# A nanobody interface with PasA

The target is the PasA protein from Haliea.

Target sequence: MSSLRGQANHALYLGRILLQSWEQAQGAESLPAHLLAQAFGPAVRQHLLRAYGWFLLDLQKPAQLPAEPPACVAALPPTAPGKAQPAELTEFAQLEADGWLAPLLQEPGTETPRRSEGSLAATASGLPDRTELQSIADRLDAAFSRMGDLLDEC

Starting nanobody (VHH), numbered sequentially along the chain, as is the target: QVQLVESGGGLVQAGGSLRLSCAASGYSISTYTMGWYRQAPGKERELVAGITAGVGITYYADSVKGRFTISRDNAKNTVYLQMNSLKPEDTAVYYCAARDESKSFRRYWGQGTQVTVSS

The two are predicted to dock like this:
């Protein structure tokens, strides 16, 4: 199918490698959970965002590919003239705003001090934990598989 | 700095219509994903409608699909929510939101406008 789908799956795989290493480090119980989240979380998030971006490009199949994958639906290049936007983009735009993709699109870093990670959750300063990022990775994998089947049939 | 000011709220009978406006200042809304959210007393804020920058994809919560329409006027730097066939369950404070399309994904919120739908 296209190098776009291959790149999406590869980025997802890189994220899963880190999630597995993070789980192993948690099981060892030699480091505090918040340090593991700081060490692994941003890298996993970045791989998942890149996987998602390549996947969006594969859905859209734009006439010109951007140098880097978009981080969200809004960042997609223009649709080719005369070509309708895939209906699936509406689904993902909504998931970004109010669904399981929203945690990937949280503000990068926090400018609010974290005195205690529990007490700062109400300020939207919490980073996704391993379980949340694992869930997002699993949902991306399912979406890639479902949309890959649809795109092959077209 | 992005500032968002909602207007157009009020009291309306069930079946009626209202048009909400969200005037933005400080930046051009053409580069932001704009949305409307609402919060009823004792409930969590929920998405109502959104429109992406760039490709301009609109999306709606199931509860308002077919009744509400989001639109944007870049020349006036304003986003609208046309609300038709209003129901008492649409009663809430409606908030305009803008999401930065850069890597920050920072969200900016207005102060809200009250919509009350009487039966």
């Amino acid at each position: 199918m296209s190098s776009l789908r291959g790149q999406a799956n590869h980025a997802l795989y890189l994220g899963r490698i880190l999630l597995q290493s993070w789980e192993q480090a948690q099981g060892a119980e030699s480091l505090p959970a918040h340090l593991l989240a700081q060490a692994f979380g941003p890298a996993v998030r970045q791989h998942l965002l890149r996987a998602y971006g390549w996947f969006l490009l594969d859905l859209q199949k734009p006439a010109q590919l951007p140098a880097e994958p978009p981080a969200c639906v809004a960042a997609l290049p223009p649709t080719a003239p005369g070509k309708a936007q895939p209906a699936e983009l509406t689904e993902f735009a909504q998931l970004e705003a109010d669904g399981w993709l929203a945690p990937l699109l949280q503000e990068p870093g926090t400018e609010t001090p974290r005195r205690s990670e529990g007490s700062l959750a109400a300020t939207a300063s919490g980073l996704p934990d391993r379980t949340e990022l694992q869930s997002i990775a699993d949902r991306l994998d399912a979406a890639f598989s479902r949309m890959g089947d649809l795109l092959d049939e077209c | 700095q992005v500032q968002l000011v909602e207007s157009g709220g009020g009291l309306v009978q069930a079946g009626g219509s209202l048009r909400l406006s969200c005037a933005a200042s400080g930046y051009s809304i053409s580069t932001y994903t704009m949305g409307w959210y609402r919060q009823a007393p004792g409930k969590e804020r929920e998405l109502v409608a959104g429109i992406t920058a760039g490709v301009g994809i609109t999306y709606y919560a199931d509860s308002v699909k077919g009744r509400f329409t989001i639109s944007r006027d870049n020349a006036k730097n304003t986003v609208y929510l046309q609300m038709n066939s209003l129901k008492p369950e649409d009663t809430a404070v409606y908030y305009c939101a803008a999401r930065d399309e850069s890597k920050s994904f920072r969200r900016y919120w207005g102060q809200g406008t009250q919509v009350t739908v009487s039966s």

Every structure described here, and every gain, loss or neutral effect, is computed rather than measured.

## The aromatic side chains of CDR2 and CDR3

Step 1 is p.Tyr59Asn, in CDR2, where the binder's tyrosine lies against Ala93, Gln94 and Ala97 of a target helix. Predicted binding is greatly diminished relative to the starting design. The mutant has no reliable placement on the target, probably because a small polar amide cannot cover the helix as the ring does.

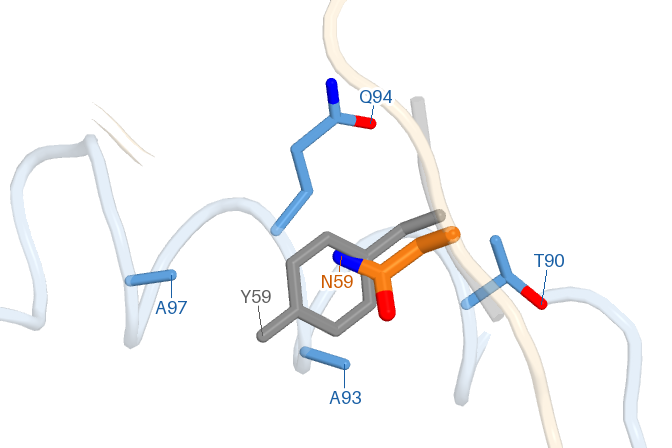
Close-up of p.Tyr59Asn, with the old side chain in gray, the new one in orange, and target Thr90, Ala93, Gln94 and Ala97 in blue. Each close-up shows one of several predicted models, with close polar atoms joined by dashes; some don't hold up in repeat predictions, and the text doesn't count them.

Step 2 is p.Thr52Trp + p.Phe105Thr + p.Arg106Tyr. In CDR2, Thr52 rests on target Ala74; in CDR3, Phe105 covers target Ala71, Cys72 and Leu105, while Arg106 has no lasting contact. This mutant should bind far less avidly than the working design, still the starting sequence. No dependable complex emerges. Crowding at 52 or loss of the ring at 105 could be responsible, but the effects cannot be separated.

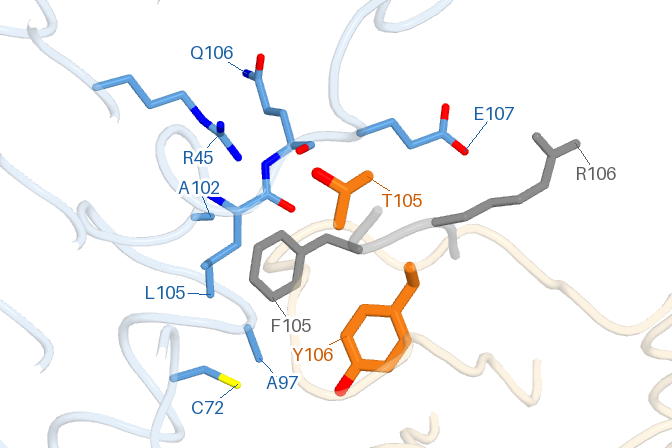
The changes p.Phe105Thr + p.Arg106Tyr, overlaid on the earlier pose near target Cys72, Ala97 and Leu105.

Step 3, p.Phe105Ser, removes only the ring that meets target Ala71, Cys72 and Leu105. Binding is expected to fall. The binder's position becomes uncertain, which suggests that serine is too small and polar for this largely nonpolar patch.

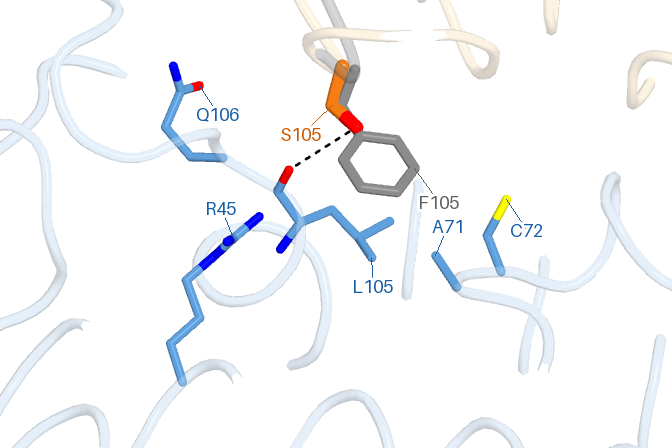
The change p.Phe105Ser beside target Ala71, Cys72 and Leu105.

## The CDR3 backbone and the CDR2 face

Step 4 is p.Ser104Gly, at a CDR3 serine that only grazes Glu107 in a target loop. Predicted binding is enhanced, and the mutant becomes the working design. Gly104 forms a backbone-to-backbone hydrogen bond with target Glu107, although binder Ile57 loses contact with target Gln85. The gain plausibly comes from a closer fit between the two main chains.

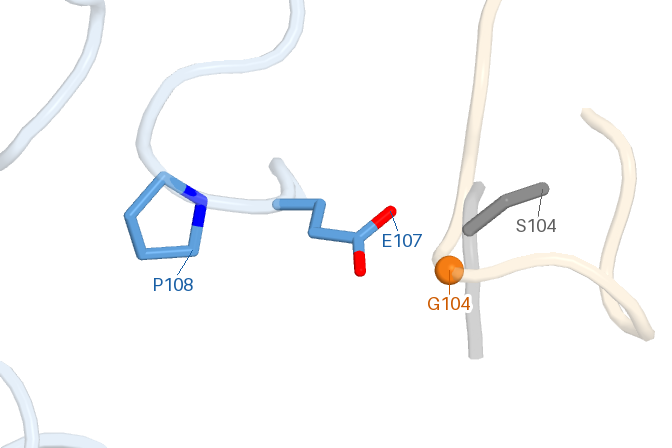
The change p.Ser104Gly beside target Glu107 and Pro108.

Step 5, p.Ile57Pro, replaces a CDR2 side chain nestled against Leu89 and Thr90 on the target helix. The mutant should bind much less avidly than the working design. No clear binding mode is found. Proline offers less nonpolar reach and restricts the backbone, and either could disturb the fit.

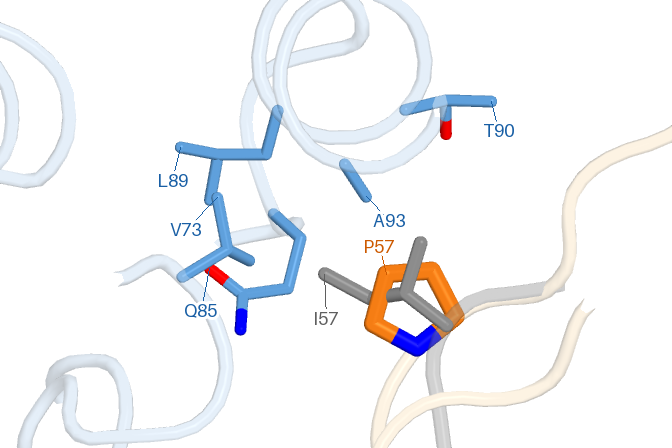
The change p.Ile57Pro, overlaid on the earlier pose near target Gln85, Leu89 and Thr90.

Step 6 repeats p.Tyr59Asn with Gly104 now present; the tyrosine still lies on target Ala93, Gln94 and Ala97. Binding is expected to fall steeply. Again the binder cannot be placed reliably, so the gain in CDR3 apparently does not make up for the missing ring.

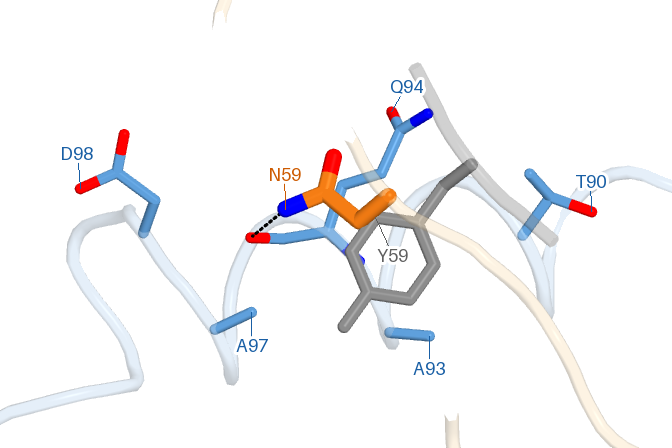
The change p.Tyr59Asn beside target Ala93, Gln94, Ala97 and Asp98.

Step 7 is p.Thr52Arg + p.Tyr59His + p.Glu101Thr. Binder Thr52 contacts target Ala74, Tyr59 covers its usual stretch of helix, and Glu101 in CDR3 leans on target Cys72. Modelled binding is sharply diminished. With no trustworthy structure, the cause stays open: a long cation at 52, a smaller ring at 59 and a missing acid at 101 are all candidates.

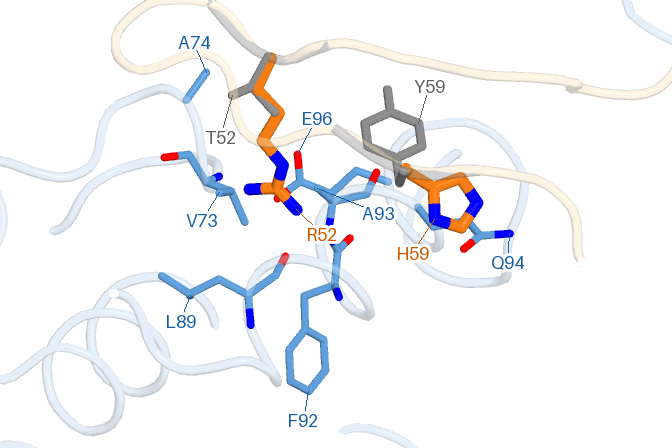
The changes p.Thr52Arg + p.Tyr59His, overlaid on the earlier pose near target Ala74, Ala93 and Gln94.

Step 8 is p.Ala53Asn + p.Lys103Gly + p.Gly104Ser. Binder Ala53 and Lys103 brush target Ala74 and Glu107, respectively, and Gly104 bonds to the backbone of that glutamate. The mutant should bind far less avidly than the working design. Its placement is unresolved. Restoring serine probably undoes the gain of step 4, though the other two changes may add to the loss.

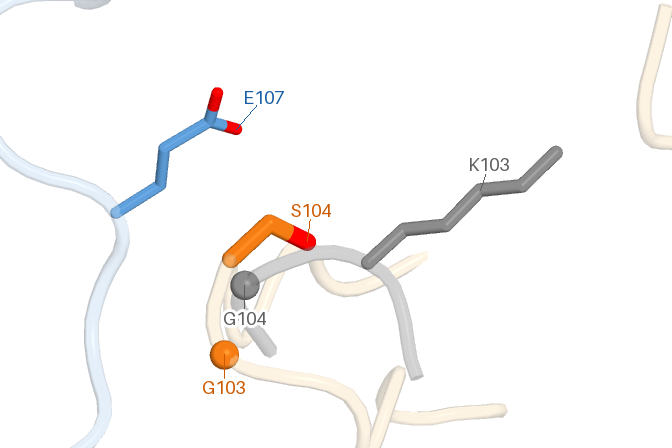
The changes p.Lys103Gly + p.Gly104Ser beside target Glu107.

## The target's Thr79 loop and Leu105 patch

Step 9, p.Val55Gln, alters a CDR2 valine in only glancing contact with target Gln85. Binding is expected to rise, and Gln55 joins Gly104 in the working design. The glutamine hydrogen-bonds to target Thr79 and to the backbone of target Pro77, while binder Ile57 regains its contact with target Gln85. A longer side chain ending in an amide seems to reach polar groups that valine cannot use.

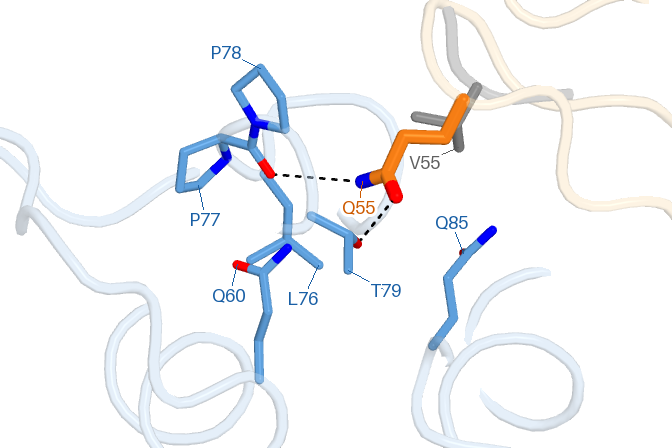
The change p.Val55Gln beside target Pro77, Pro78, Thr79 and Gln85.

Step 10 is p.Gln55Thr + p.Glu101Tyr + p.Phe105Tyr. Binder Gln55 holds those new hydrogen bonds, Glu101 meets target Cys72, and Phe105 sits on target Ala71, Cys72 and Leu105. Predicted binding is greatly diminished. No convincing complex forms. Threonine may be too short to reach the target loop, and either tyrosine may fit poorly, but no single change can be blamed.

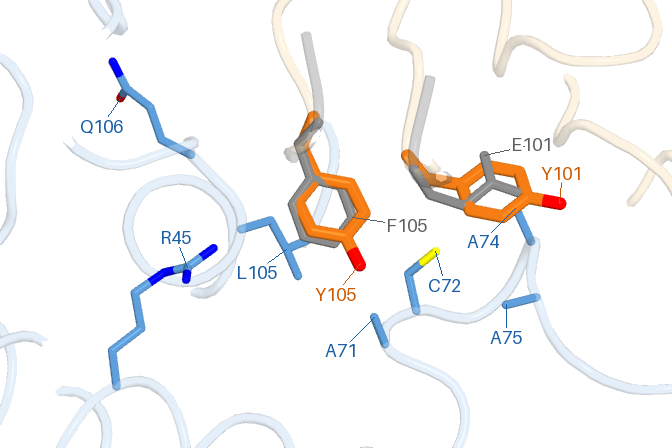
The changes p.Glu101Tyr + p.Phe105Tyr beside target Ala71, Cys72, Ala74 and Leu105.

Step 11, p.Phe105Trp, enlarges the ring lying on target Ala71, Cys72 and Leu105. This mutant should bind less avidly than the working design. Tryptophan keeps the contact with target Leu105 but loses Ala71 and Cys72. Taken with the serine result, this suggests that the patch selects for shape as well as nonpolar character.

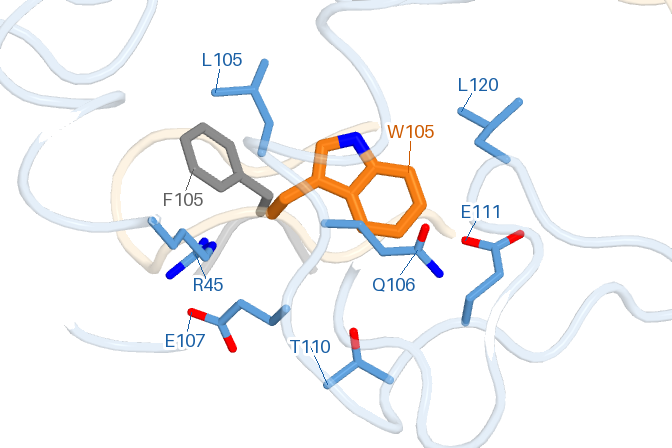
The change p.Phe105Trp beside target Arg45, Leu105, Gln106 and Glu107.

Step 12 is p.Gln55Ser + p.Gly104Lys + p.Phe105Val. Binder Gln55 bonds to target Pro77 and Thr79, and Phe105 occupies its nonpolar patch; in this working design, Gly104 merely skims target Gln106 and Glu107. Binding is expected to fall a long way. The mutant finds no well-defined position. Shortening two contacting side chains is a plausible cause, and the lysine's share is unknown.

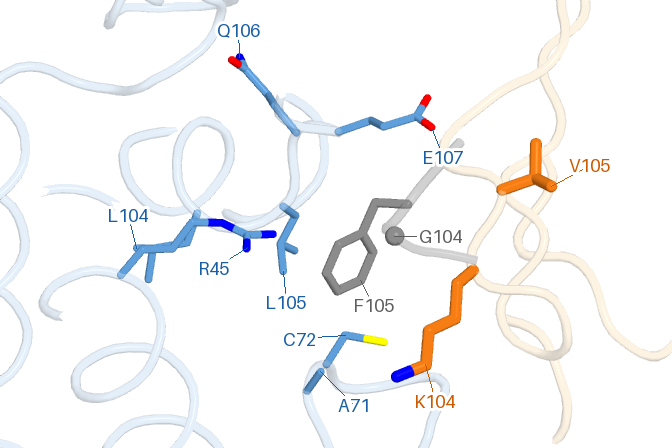
The changes p.Gly104Lys + p.Phe105Val, overlaid on the earlier pose near target Cys72, Leu105 and Glu107.

## The charged side chains of CDR3 and their surroundings

Step 13 is p.Gly56Pro + p.Thr58Arg + p.Glu101Asp. In CDR2, Gly56 has no persistent partner and Thr58 just reaches target Thr90; in CDR3, Glu101 rests on target Cys72. Computed binding is enhanced, and all three changes enter the working design.

Binder Asp101 now contacts both Cys72 and Ala74 of the target, whereas Pro56 and Arg58 only brush target Gln85 and Thr90, respectively. Binder Gln55 trades its bond to the backbone of target Pro77 for one to the backbone of Thr79. The shorter acid may fit more snugly, or proline may steady CDR2, but no change is tested alone.

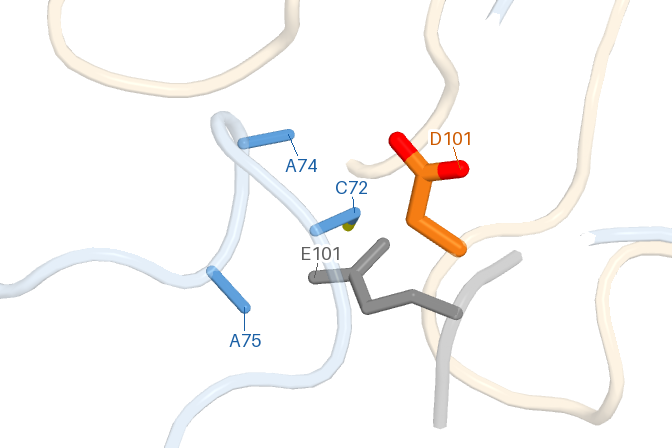
The change p.Glu101Asp beside target Cys72, Ala74 and Ala75.

Step 14, p.Asp101Met, replaces the acid lying against target Cys72 and Ala74. The mutant should bind far less avidly than the working design. Methionine keeps both contacts, but binder Arg99 loses its salt bridge to target Glu96 and bonds to that residue's backbone instead. One inference is that an acid at 101 helps position the nearby arginine, a job that packing alone cannot do.

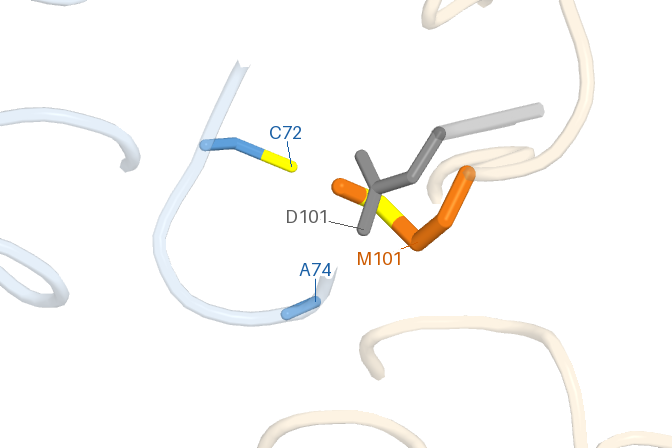
The change p.Asp101Met beside target Cys72 and Ala74.

Step 15, p.Arg99Met, changes the CDR3 arginine that pairs with target Glu96. Binding is expected to fall sharply. No credible bound arrangement remains. Methionine is long but uncharged, so loss of the salt bridge is the likely cause, in agreement with step 14.

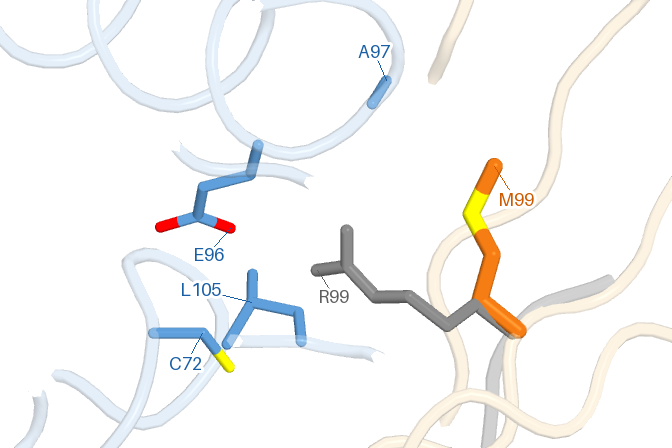
The change p.Arg99Met, overlaid on the earlier pose near target Cys72, Glu96 and Ala97.

Step 16 is p.Gln55Thr + p.Asp101Tyr + p.Gly104Ser. Binder Gln55 bonds to target Thr79 and lies against Gln85, binder Asp101 meets target Cys72 and Ala74, and binder Gly104 again bonds to the backbone of target Glu107. Predicted binding is severely diminished. The complex is too uncertain to interpret; all three sets of contacts may suffer, in unknown proportions.

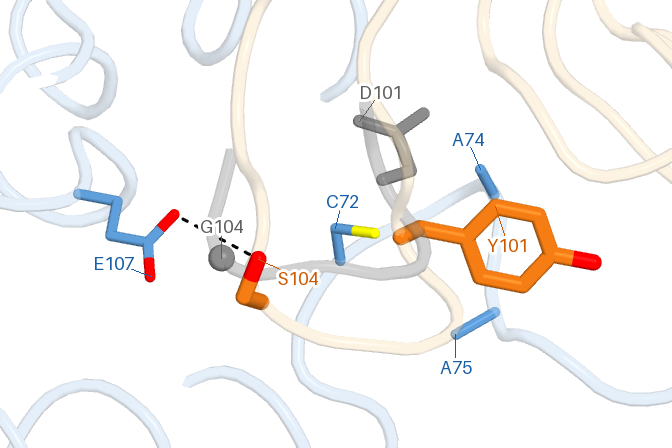
The changes p.Asp101Tyr + p.Gly104Ser beside target Cys72, Ala74 and Glu107.

Step 17, p.Gly104Arg, adds a long cationic side chain where the binder's backbone bonds to that of target Glu107. The mutant should bind about as well as the working design, which keeps glycine. Arginine preserves the backbone bond and also lies against the glutamate, with no evident net benefit. Glycine's small size therefore seems dispensable, and what the two residues share is the main-chain bond. The contacts do not explain why serine lacks it.

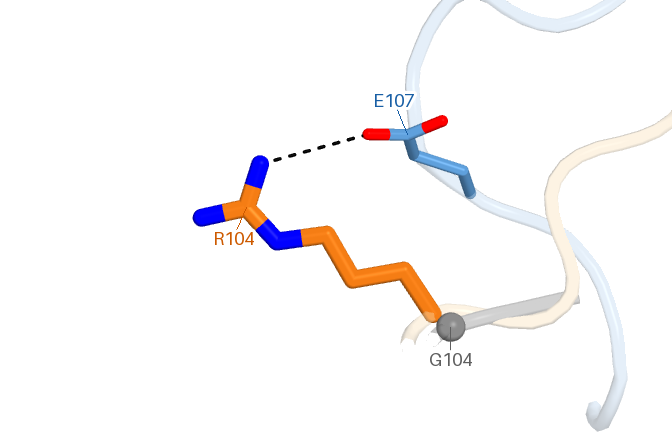
The change p.Gly104Arg beside target Glu107.

## The whole interface

The best design overall comes from step 13 and carries p.Val55Gln + p.Gly56Pro + p.Thr58Arg + p.Glu101Asp + p.Ser104Gly. It is predicted to bind far better than the starting design, and its interface is modelled with confidence.

Final sequence: QVQLVESGGGLVQAGGSLRLSCAASGYSISTYTMGWYRQAPGKERELVAGITAGQPIRYYADSVKGRFTISRDNAKNTVYLQMNSLKPEDTAVYYCAARDDSKGFRRYWGQGTQVTVSS

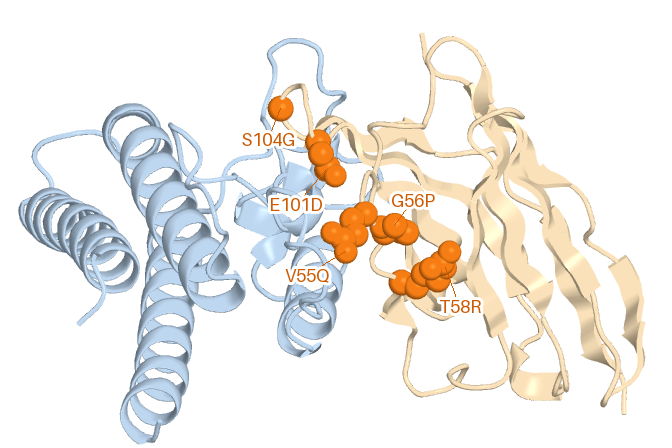
The whole final complex, with the target in pale blue, the binder in pale orange, and side chains that differ from the start as orange spheres.

Along the target helix from Leu89 to Ala97, the predictions favor broad packing beside a charge pair: a branched nonpolar side chain at binder Ile57, an aromatic ring at Tyr59, and a cation at Arg99 facing target Glu96. Binder framework residues Tyr37, Leu47 and Tyr60, with Arg107 of CDR3, add hydrogen bonds and packing from target Gln94 to Asp98, though no step tests them.

Elsewhere, the predictions favor the binder's phenylalanine at 105 against target Ala71, Cys72 and Leu105, a glutamine at 55 that reaches target Thr79, and an acid at 101 beside target Cys72 and Ala74. At binder position 104, either glycine or arginine supports the backbone bond to target Glu107. Binder Thr52 rests on target Ala74, but like positions 56 and 58 it is varied only in combination, so its own preference is unsettled.

The predictions argue against proline at binder position 57, asparagine at 59, uncharged methionine at 99 or 101, serine at 104, and either shrinking Phe105 to serine or enlarging it to tryptophan.